The target was a bacterial toxin, or possibly one domain of it. The site was a largely helical surface that mixed hydrophobic side chains with charged ones, most of them acidic.

Target sequence: MQTSPAIPRREDNPCPSPIAAWQQLMTYLLEKHYGLMLNDTPFCEENVIQEHIDAGITLVNAVNFLVEKYELVRIDRDGFNWQEQSPFLTAVDVLRARRATGLLKA

The binder was an antibody Fv, which started as: VH: QVQLVQSGAEVKKPGASVKVSCKASGYNIALYGHNWMRQAPGQGLEWMGWILGKLKKITYADKFQGRVTFTLDTSISTAYMELSRLRSDDTAVYYCAREGDNPFSAFAYWGQGTLVTVSS VL: DVVMTQSPLSLPVTLGQPASISCRSSQSLVEHRGYYFLHWYLQKPGQSPQLLIYLVSNRASGVPDRFSGSGSGTDFTLKISRVEAEDVGVYYCMQAYAKSSTFGQGTKLEIK

Every structure and outcome here was computed, so each change in binding is a prediction and not a measurement. Antibody residues are marked heavy or light and numbered sequentially along each chain; residues without a chain label belong to the target. Each trial made one swap in the reference, the best design up to that point.

The first trial made the swap light A96S in CDR-L3, where the alanine had no consistent contact with the target. Our calculations indicated that it disfavored complex formation, so the starting design remained the reference. The serine formed a backbone hydrogen bond to K69, but light H32 stopped packing against E68, and light K99 against E71. The new bond may not have repaid the disturbance around it.

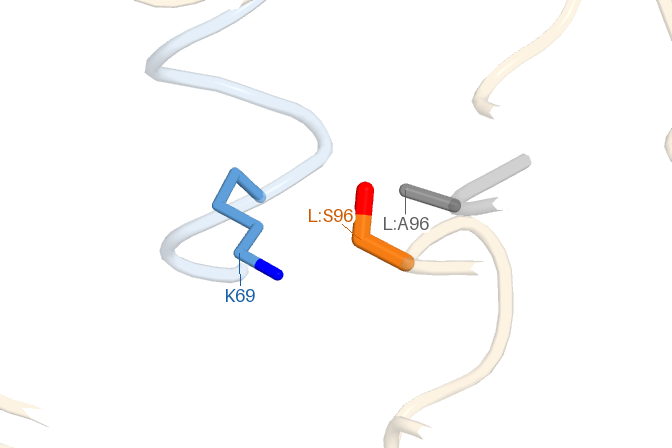
Light A96S beside target K69, with the old side chain in gray, the new one in orange and target residues in blue. Here and below, any dashes link polar atoms that lie close in one sampled model; the text follows the consensus of the predictions, so the two can differ.

Next door, light Y97L replaced a tyrosine that only grazed E68. What this swap did to predicted binding was leave it about as it was, and it was not kept. The leucine found no lasting partner. Light Y35 gained a hydrogen bond to N61 while light H32 lost its packing with E68. The ring at light 97 apparently contributed little.

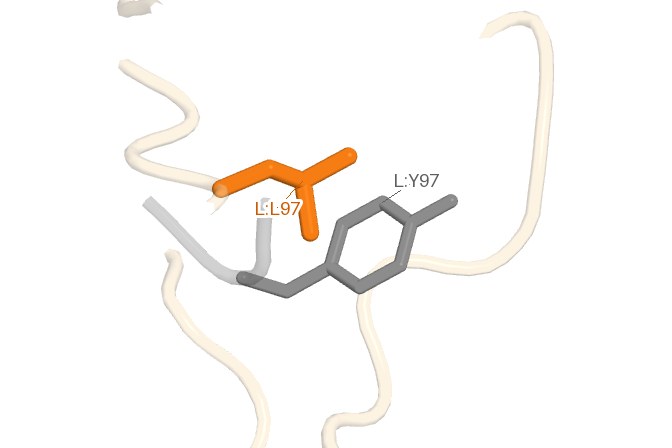
Light Y97L, with no target residue near enough to be drawn.

Heavy N102E changed a CDR-H3 asparagine that lay against E51 and H52 and hydrogen-bonded to the E51 backbone. Against the target, the variant was predicted to perform far worse than the reference. It could not be placed reliably, so its contacts were unknown. An amide can donate a hydrogen bond whereas a carboxylate cannot, and a negative charge beside E51 probably added repulsion.

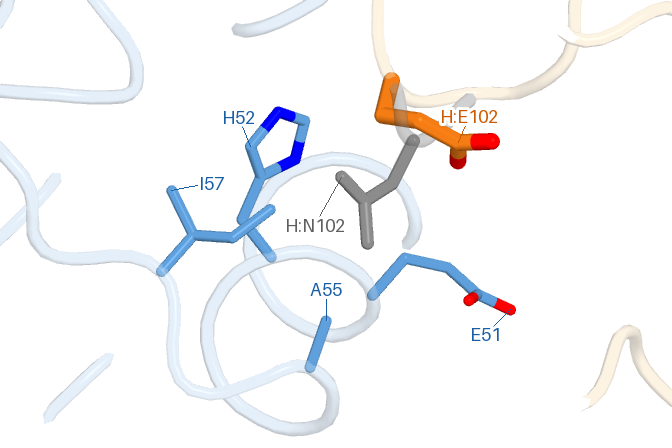
Heavy N102E with target E51, H52, A55 and I57.

Heavy D101R reversed the charge of the adjacent aspartate, which hydrogen-bonded to N47 and touched both V48 and the similarly charged E51. My reading of the prediction was that binding stayed about the same, and the reference stood. The arginine rested against all three residues and formed a salt bridge with E51. However, the N47 hydrogen bond disappeared and heavy P103 lost contact with F65, which may have cancelled the benefit of pairing opposite charges.

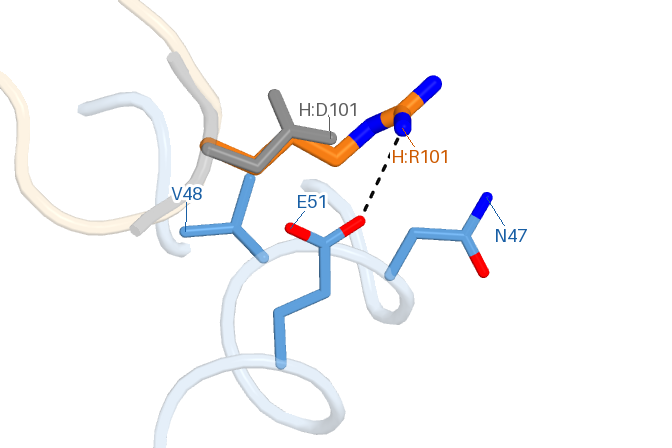
Heavy D101R with target N47, V48 and E51.

In CDR-H2, heavy L52P replaced a leucine that leaned on Y70. Our calculations indicated that the swap strongly disfavored complex formation. No dependable structure of the complex emerged. Proline restricts the backbone and lacks an amide hydrogen, so it may have distorted the stretch that also brought heavy W50, L55 and K57 against Y70.

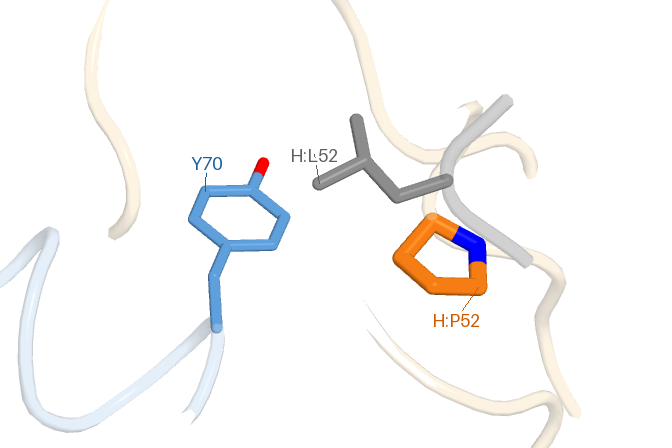
Heavy L52P beside target Y70.

Light Y35Q exchanged a CDR-L1 tyrosine that lay across I57, N61 and F65. Its effect on modelled binding was to weaken it. The glutamine kept only the contact with F65. A flexible polar side chain probably could not cover this mostly hydrophobic patch as the broad ring had.

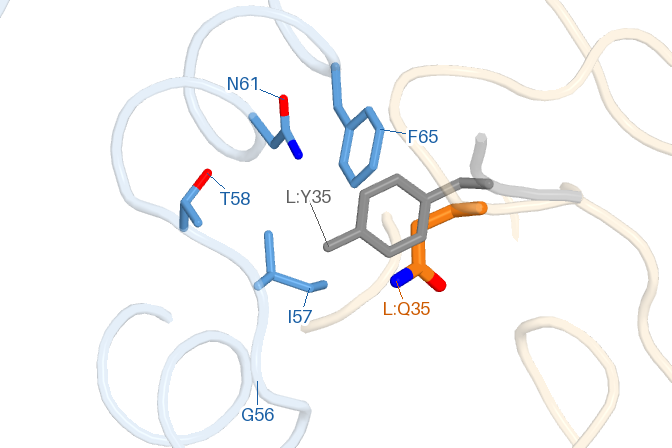
Light Y35Q with target residues including I57, N61 and F65.

Heavy E99R altered the CDR-H3 glutamate that hydrogen-bonded to Y70. In the predictions, this variant performed far worse than the reference. Its position on the target was uncertain. Arginine is longer, oppositely charged and unable to accept a hydrogen bond as glutamate does, and any of these differences could have mattered at the base of the loop.

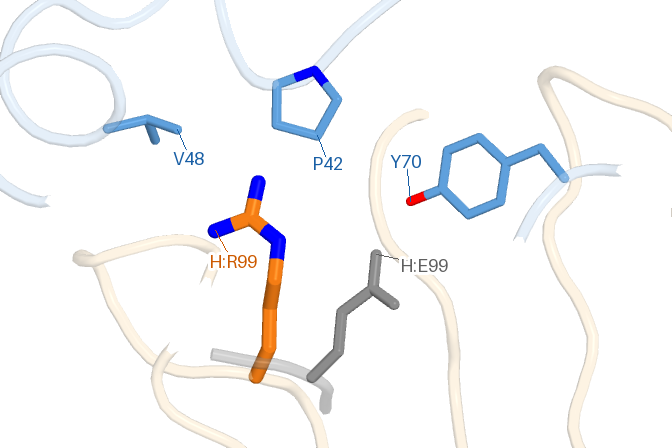
Heavy E99R laid onto the earlier design's pose, with target P42, V48 and Y70.

Light E31D shortened a CDR-L1 side chain that had no persistent contact with the target. I took the calculation to mean much weaker binding. The aspartate sat near the negative charge of E68. Heavy E99 lost its bond to Y70, and heavy F104 left P42 and F43 while gaining I57. Heavy K57 picked up a salt bridge with E71, and heavy P103 a contact with L66. Local repulsion may have shifted the whole interface, even though the swap looked conservative.

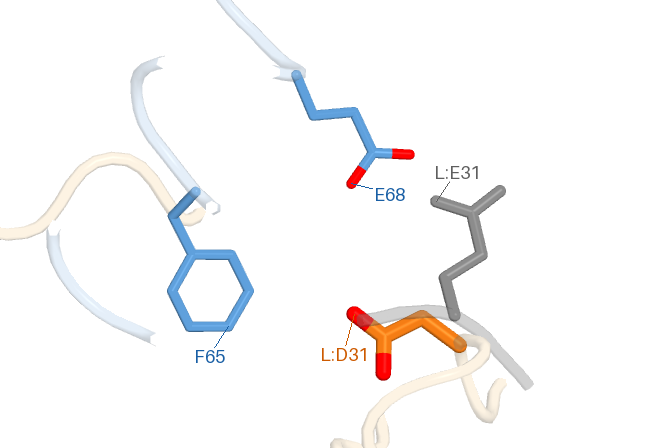
Light E31D with target F65 and E68.

In the same loop, light F37L replaced a phenylalanine that rested on F65. Our calculations indicated that complex formation became much less favorable, and the starting design was still the reference. The variant had no trustworthy placement. Because leucine is also hydrophobic, the result suggested that the reach or flat shape of the ring mattered.

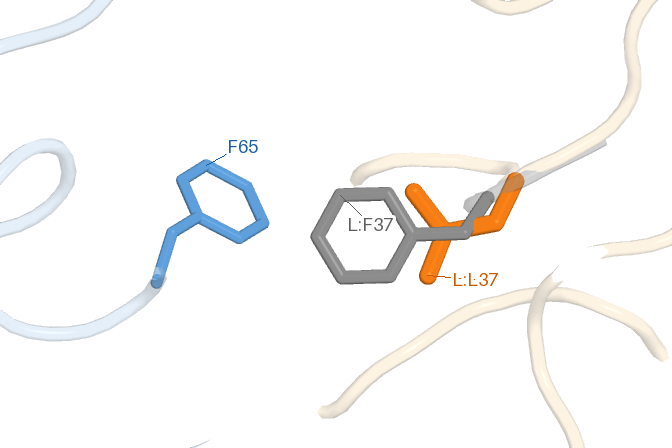
Light F37L beside target F65.

Heavy G33E added a side chain in CDR-H1, where the glycine had only brushed Y70. What it did to predicted binding was strengthen it greatly, and this variant became the reference. The glutamate formed a salt bridge with K69 and a hydrogen bond to Y70, while heavy E99 gave up its own bond to Y70. Heavy Y32 gained contact with V48, light R33 reached F65 as heavy P103 left it, and the charge of heavy D101 no longer sat close to E51. The likeliest explanation was that the glutamate filled unused space and met a positive charge on an otherwise rather acidic site.

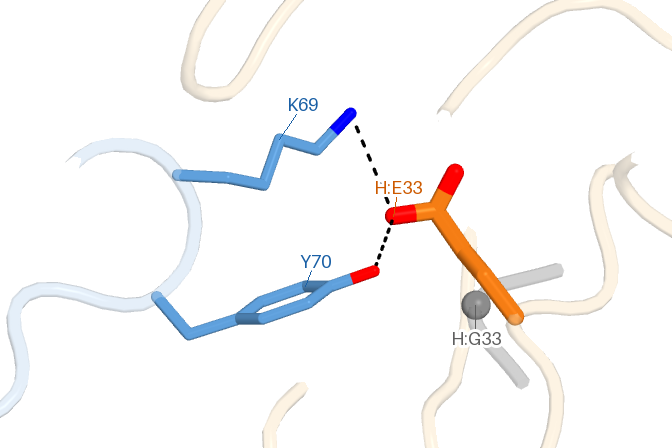
Heavy G33E with target K69 and Y70.

With heavy G33E carried forward, heavy D101A trimmed the aspartate that hydrogen-bonded to N47 and touched V48 and E51. Against the target, the variant was computed to perform worse than the reference. The alanine touched only E51, although heavy Y32 gained a hydrogen bond and packing with E45, and heavy N102 reached P42. Since arginine had been tolerated here, losing the reach to N47 and V48 seemed a likelier cause than losing the negative charge.

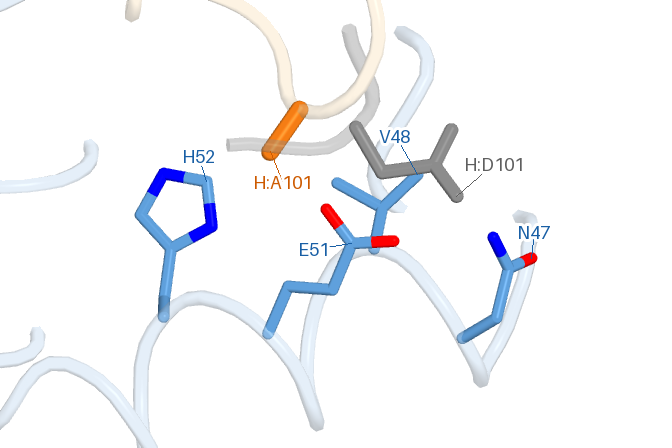
Heavy D101A with target N47, V48, E51 and H52.

Heavy N102D returned to the asparagine that contacted E51 and H52 and bonded to the E51 backbone. My expectation from the modelling was far weaker binding. The complex could not be modelled with confidence. Aspartate is almost the same size as asparagine, so this result and the earlier one with glutamate pointed to the negative charge or the missing hydrogen bond donor more than to length.

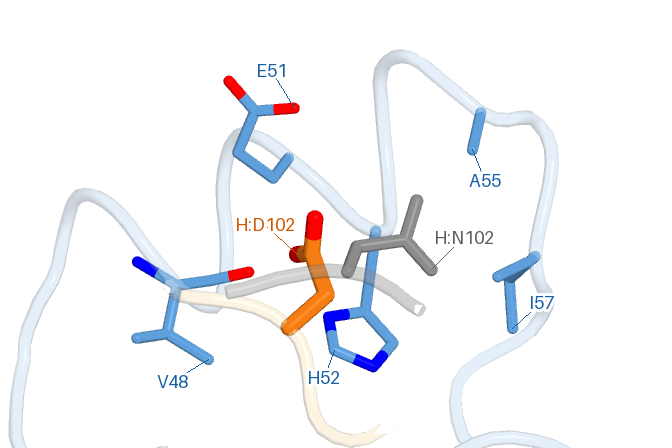
Heavy N102D with target residues including V48, E51 and H52.

Heavy Y32S removed a CDR-H1 ring that sat against P42 and V48. Our calculations indicated that the swap weighed heavily against complex formation. There was no reliable structure to inspect, but serine was presumably too small to cover these nonpolar side chains.

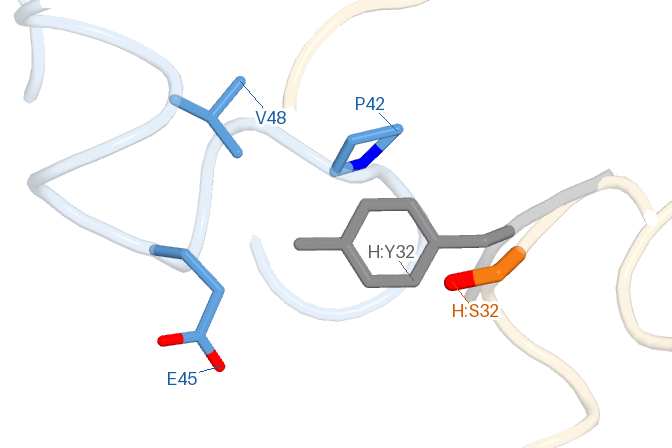
Heavy Y32S with target P42, E45 and V48.

Beside it, heavy L31H replaced a leucine that touched the target loop at D40 and T41. The predicted effect on binding was to weaken it sharply. The histidine instead met C44 and hydrogen-bonded to E45. Heavy D101 gained packing with N47, but heavy K54 lost its salt bridge with D40. Loosening the hold on the D40 loop probably cost more than the new contacts returned.

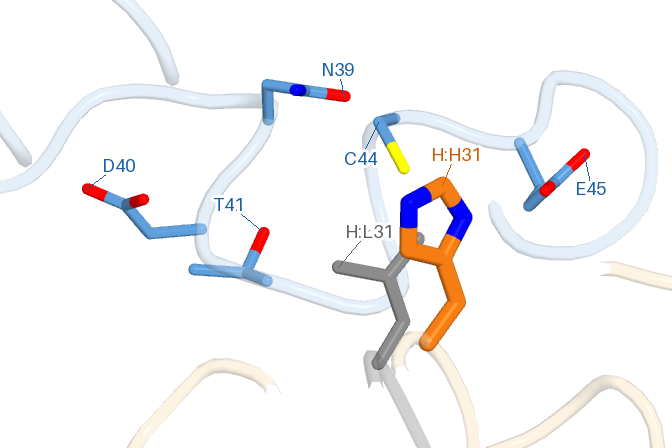
Heavy L31H with target N39, D40, T41, C44 and E45.

Heavy P103L changed a CDR-H3 proline that had no stable target contact in the reference. Against the target, the variant was predicted to perform better, and it became the new reference, with heavy G33E retained. The leucine nestled among P42, F43, H52 and F65 and made a backbone hydrogen bond to H52. Heavy F104 gained I57 and A62, while heavy D101 lost V48, and light R33 and light Y35 lost F65. The benefit plausibly came from filling a hydrophobic hollow, from freeing the backbone to hydrogen-bond, or from both.

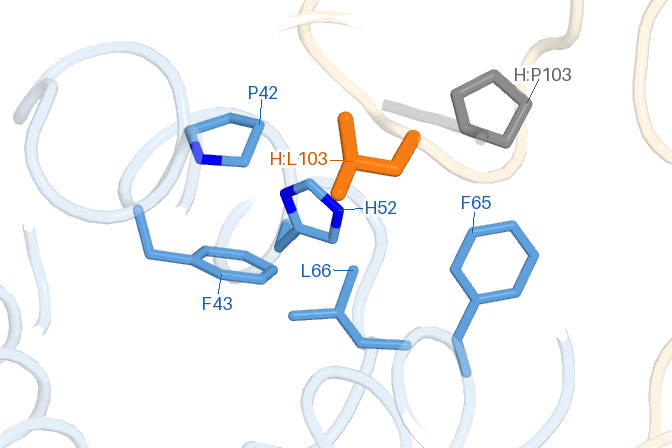
Heavy P103L with target P42, F43, H52, F65 and L66.

Heavy F104K replaced the neighboring phenylalanine, which now lay against H52, I57, A62 and F65. I read the computed result as weaker binding. The lysine hydrogen-bonded to H52 and still touched F65, but no longer met I57 or A62. Heavy E33 lost its bond to Y70, and heavy W50 came away from K69 and Y70, although heavy L31 and heavy L52 made new contacts. A charged side chain seemed a poor substitute for a ring on this nonpolar surface.

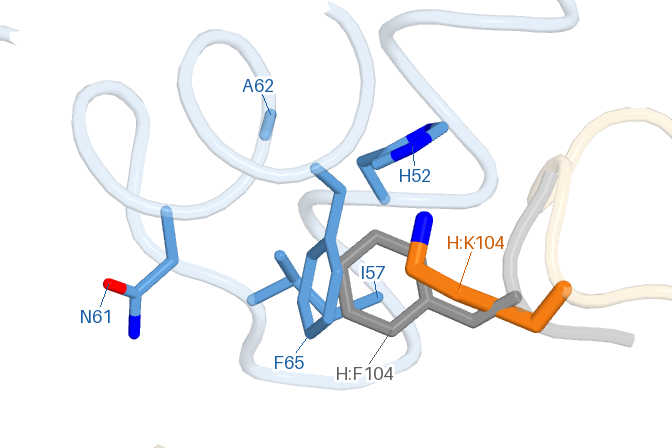
Heavy F104K with target H52, I57, N61, A62 and F65.

Heavy L103Q put a polar side chain in place of the leucine that contacted P42, F43, H52 and F65. Our calculations indicated that the swap was roughly neutral toward complex formation, so the leucine stayed. The glutamine kept the backbone bond to H52, traded P42 for L66, and added hydrogen bonds to H52 and the A62 backbone. Meanwhile heavy F104 lost H52 and A62, and light R33 lost N61. The added bonds may only have balanced those losses and the cost of taking an amide out of water.

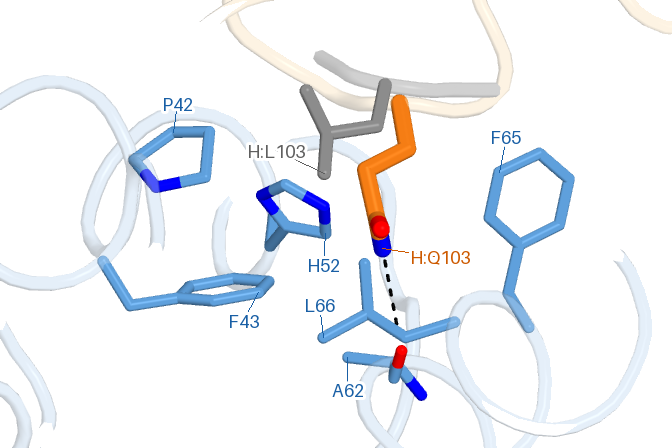
Heavy L103Q with target P42, F43, H52, A62, F65 and L66.

Heavy D101Y introduced a ring where the aspartate hydrogen-bonded to N47 and touched E51. What it did to predicted binding was leave it essentially unchanged, and it was not adopted. The tyrosine lay along N47, V48 and E51. Heavy L31 and heavy Y32 gained contacts with E45, but the salt bridge from heavy K54 to D40 was lost. As with arginine, staying in touch with N47 may have been enough to break even.

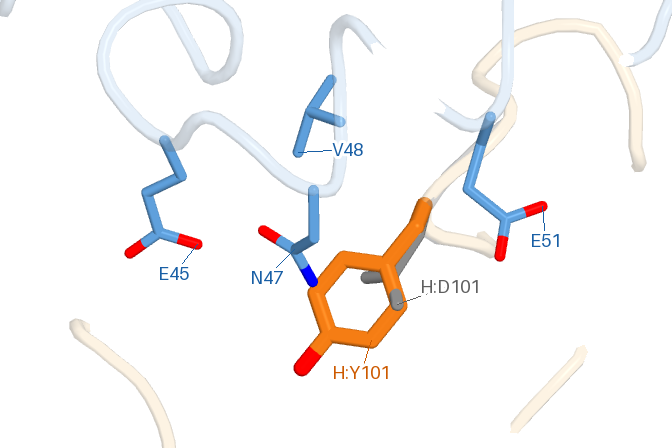
Heavy D101Y with target E45, N47, V48 and E51.

The best design overall carried heavy G33E and heavy P103L. It was predicted to bind far better than the starting design, and its interface was modelled with confidence.

Final sequence: VH: QVQLVQSGAEVKKPGASVKVSCKASGYNIALYEHNWMRQAPGQGLEWMGWILGKLKKITYADKFQGRVTFTLDTSISTAYMELSRLRSDDTAVYYCAREGDNLFSAFAYWGQGTLVTVSS VL: DVVMTQSPLSLPVTLGQPASISCRSSQSLVEHRGYYFLHWYLQKPGQSPQLLIYLVSNRASGVPDRFSGSGSGTDFTLKISRVEAEDVGVYYCMQAYAKSSTFGQGTKLEIK

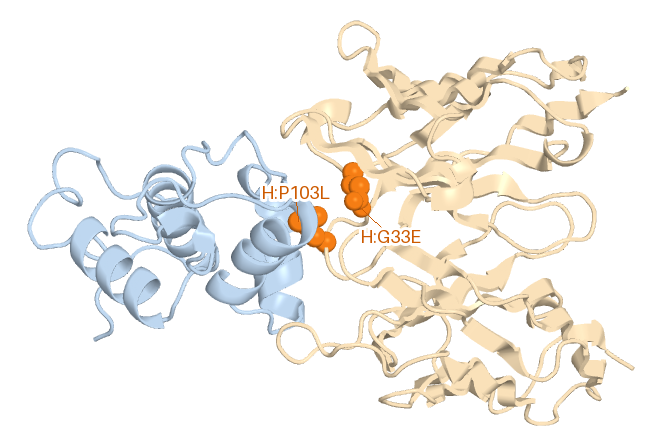
The whole final complex, with the target in pale blue, the binder in pale orange and the side chains that differ from the start as orange spheres.

Taken together, the predictions favored a binder that met K69 and Y70 with a glutamate at heavy 33, alongside the packing of heavy W50 and heavy L52. At heavy 103 they favored a residue that reached F43, H52 and F65 and made a backbone hydrogen bond to H52, with leucine and glutamine serving about equally. Aromatic rings were preferred to the alternatives tried at heavy 32, over P42 and V48, and at heavy 104, light 35 and light 37, around I57 and F65. Leucine was preferred to histidine at heavy 31, near the D40 loop. Heavy 101 accepted acidic, basic or aromatic side chains, all of which reached N47, but fared worse with alanine.

The predictions argued against an acid at heavy 102 near E51, aspartate at light 31 near E68, arginine at heavy 99, lysine at heavy 104, proline at heavy 52 and serine at light 96. A new hydrogen bond or salt bridge did not by itself ensure a predicted gain. The favored swaps gave underused heavy-chain positions a side chain suited to the surface facing them, while keeping the aromatic residues nearby.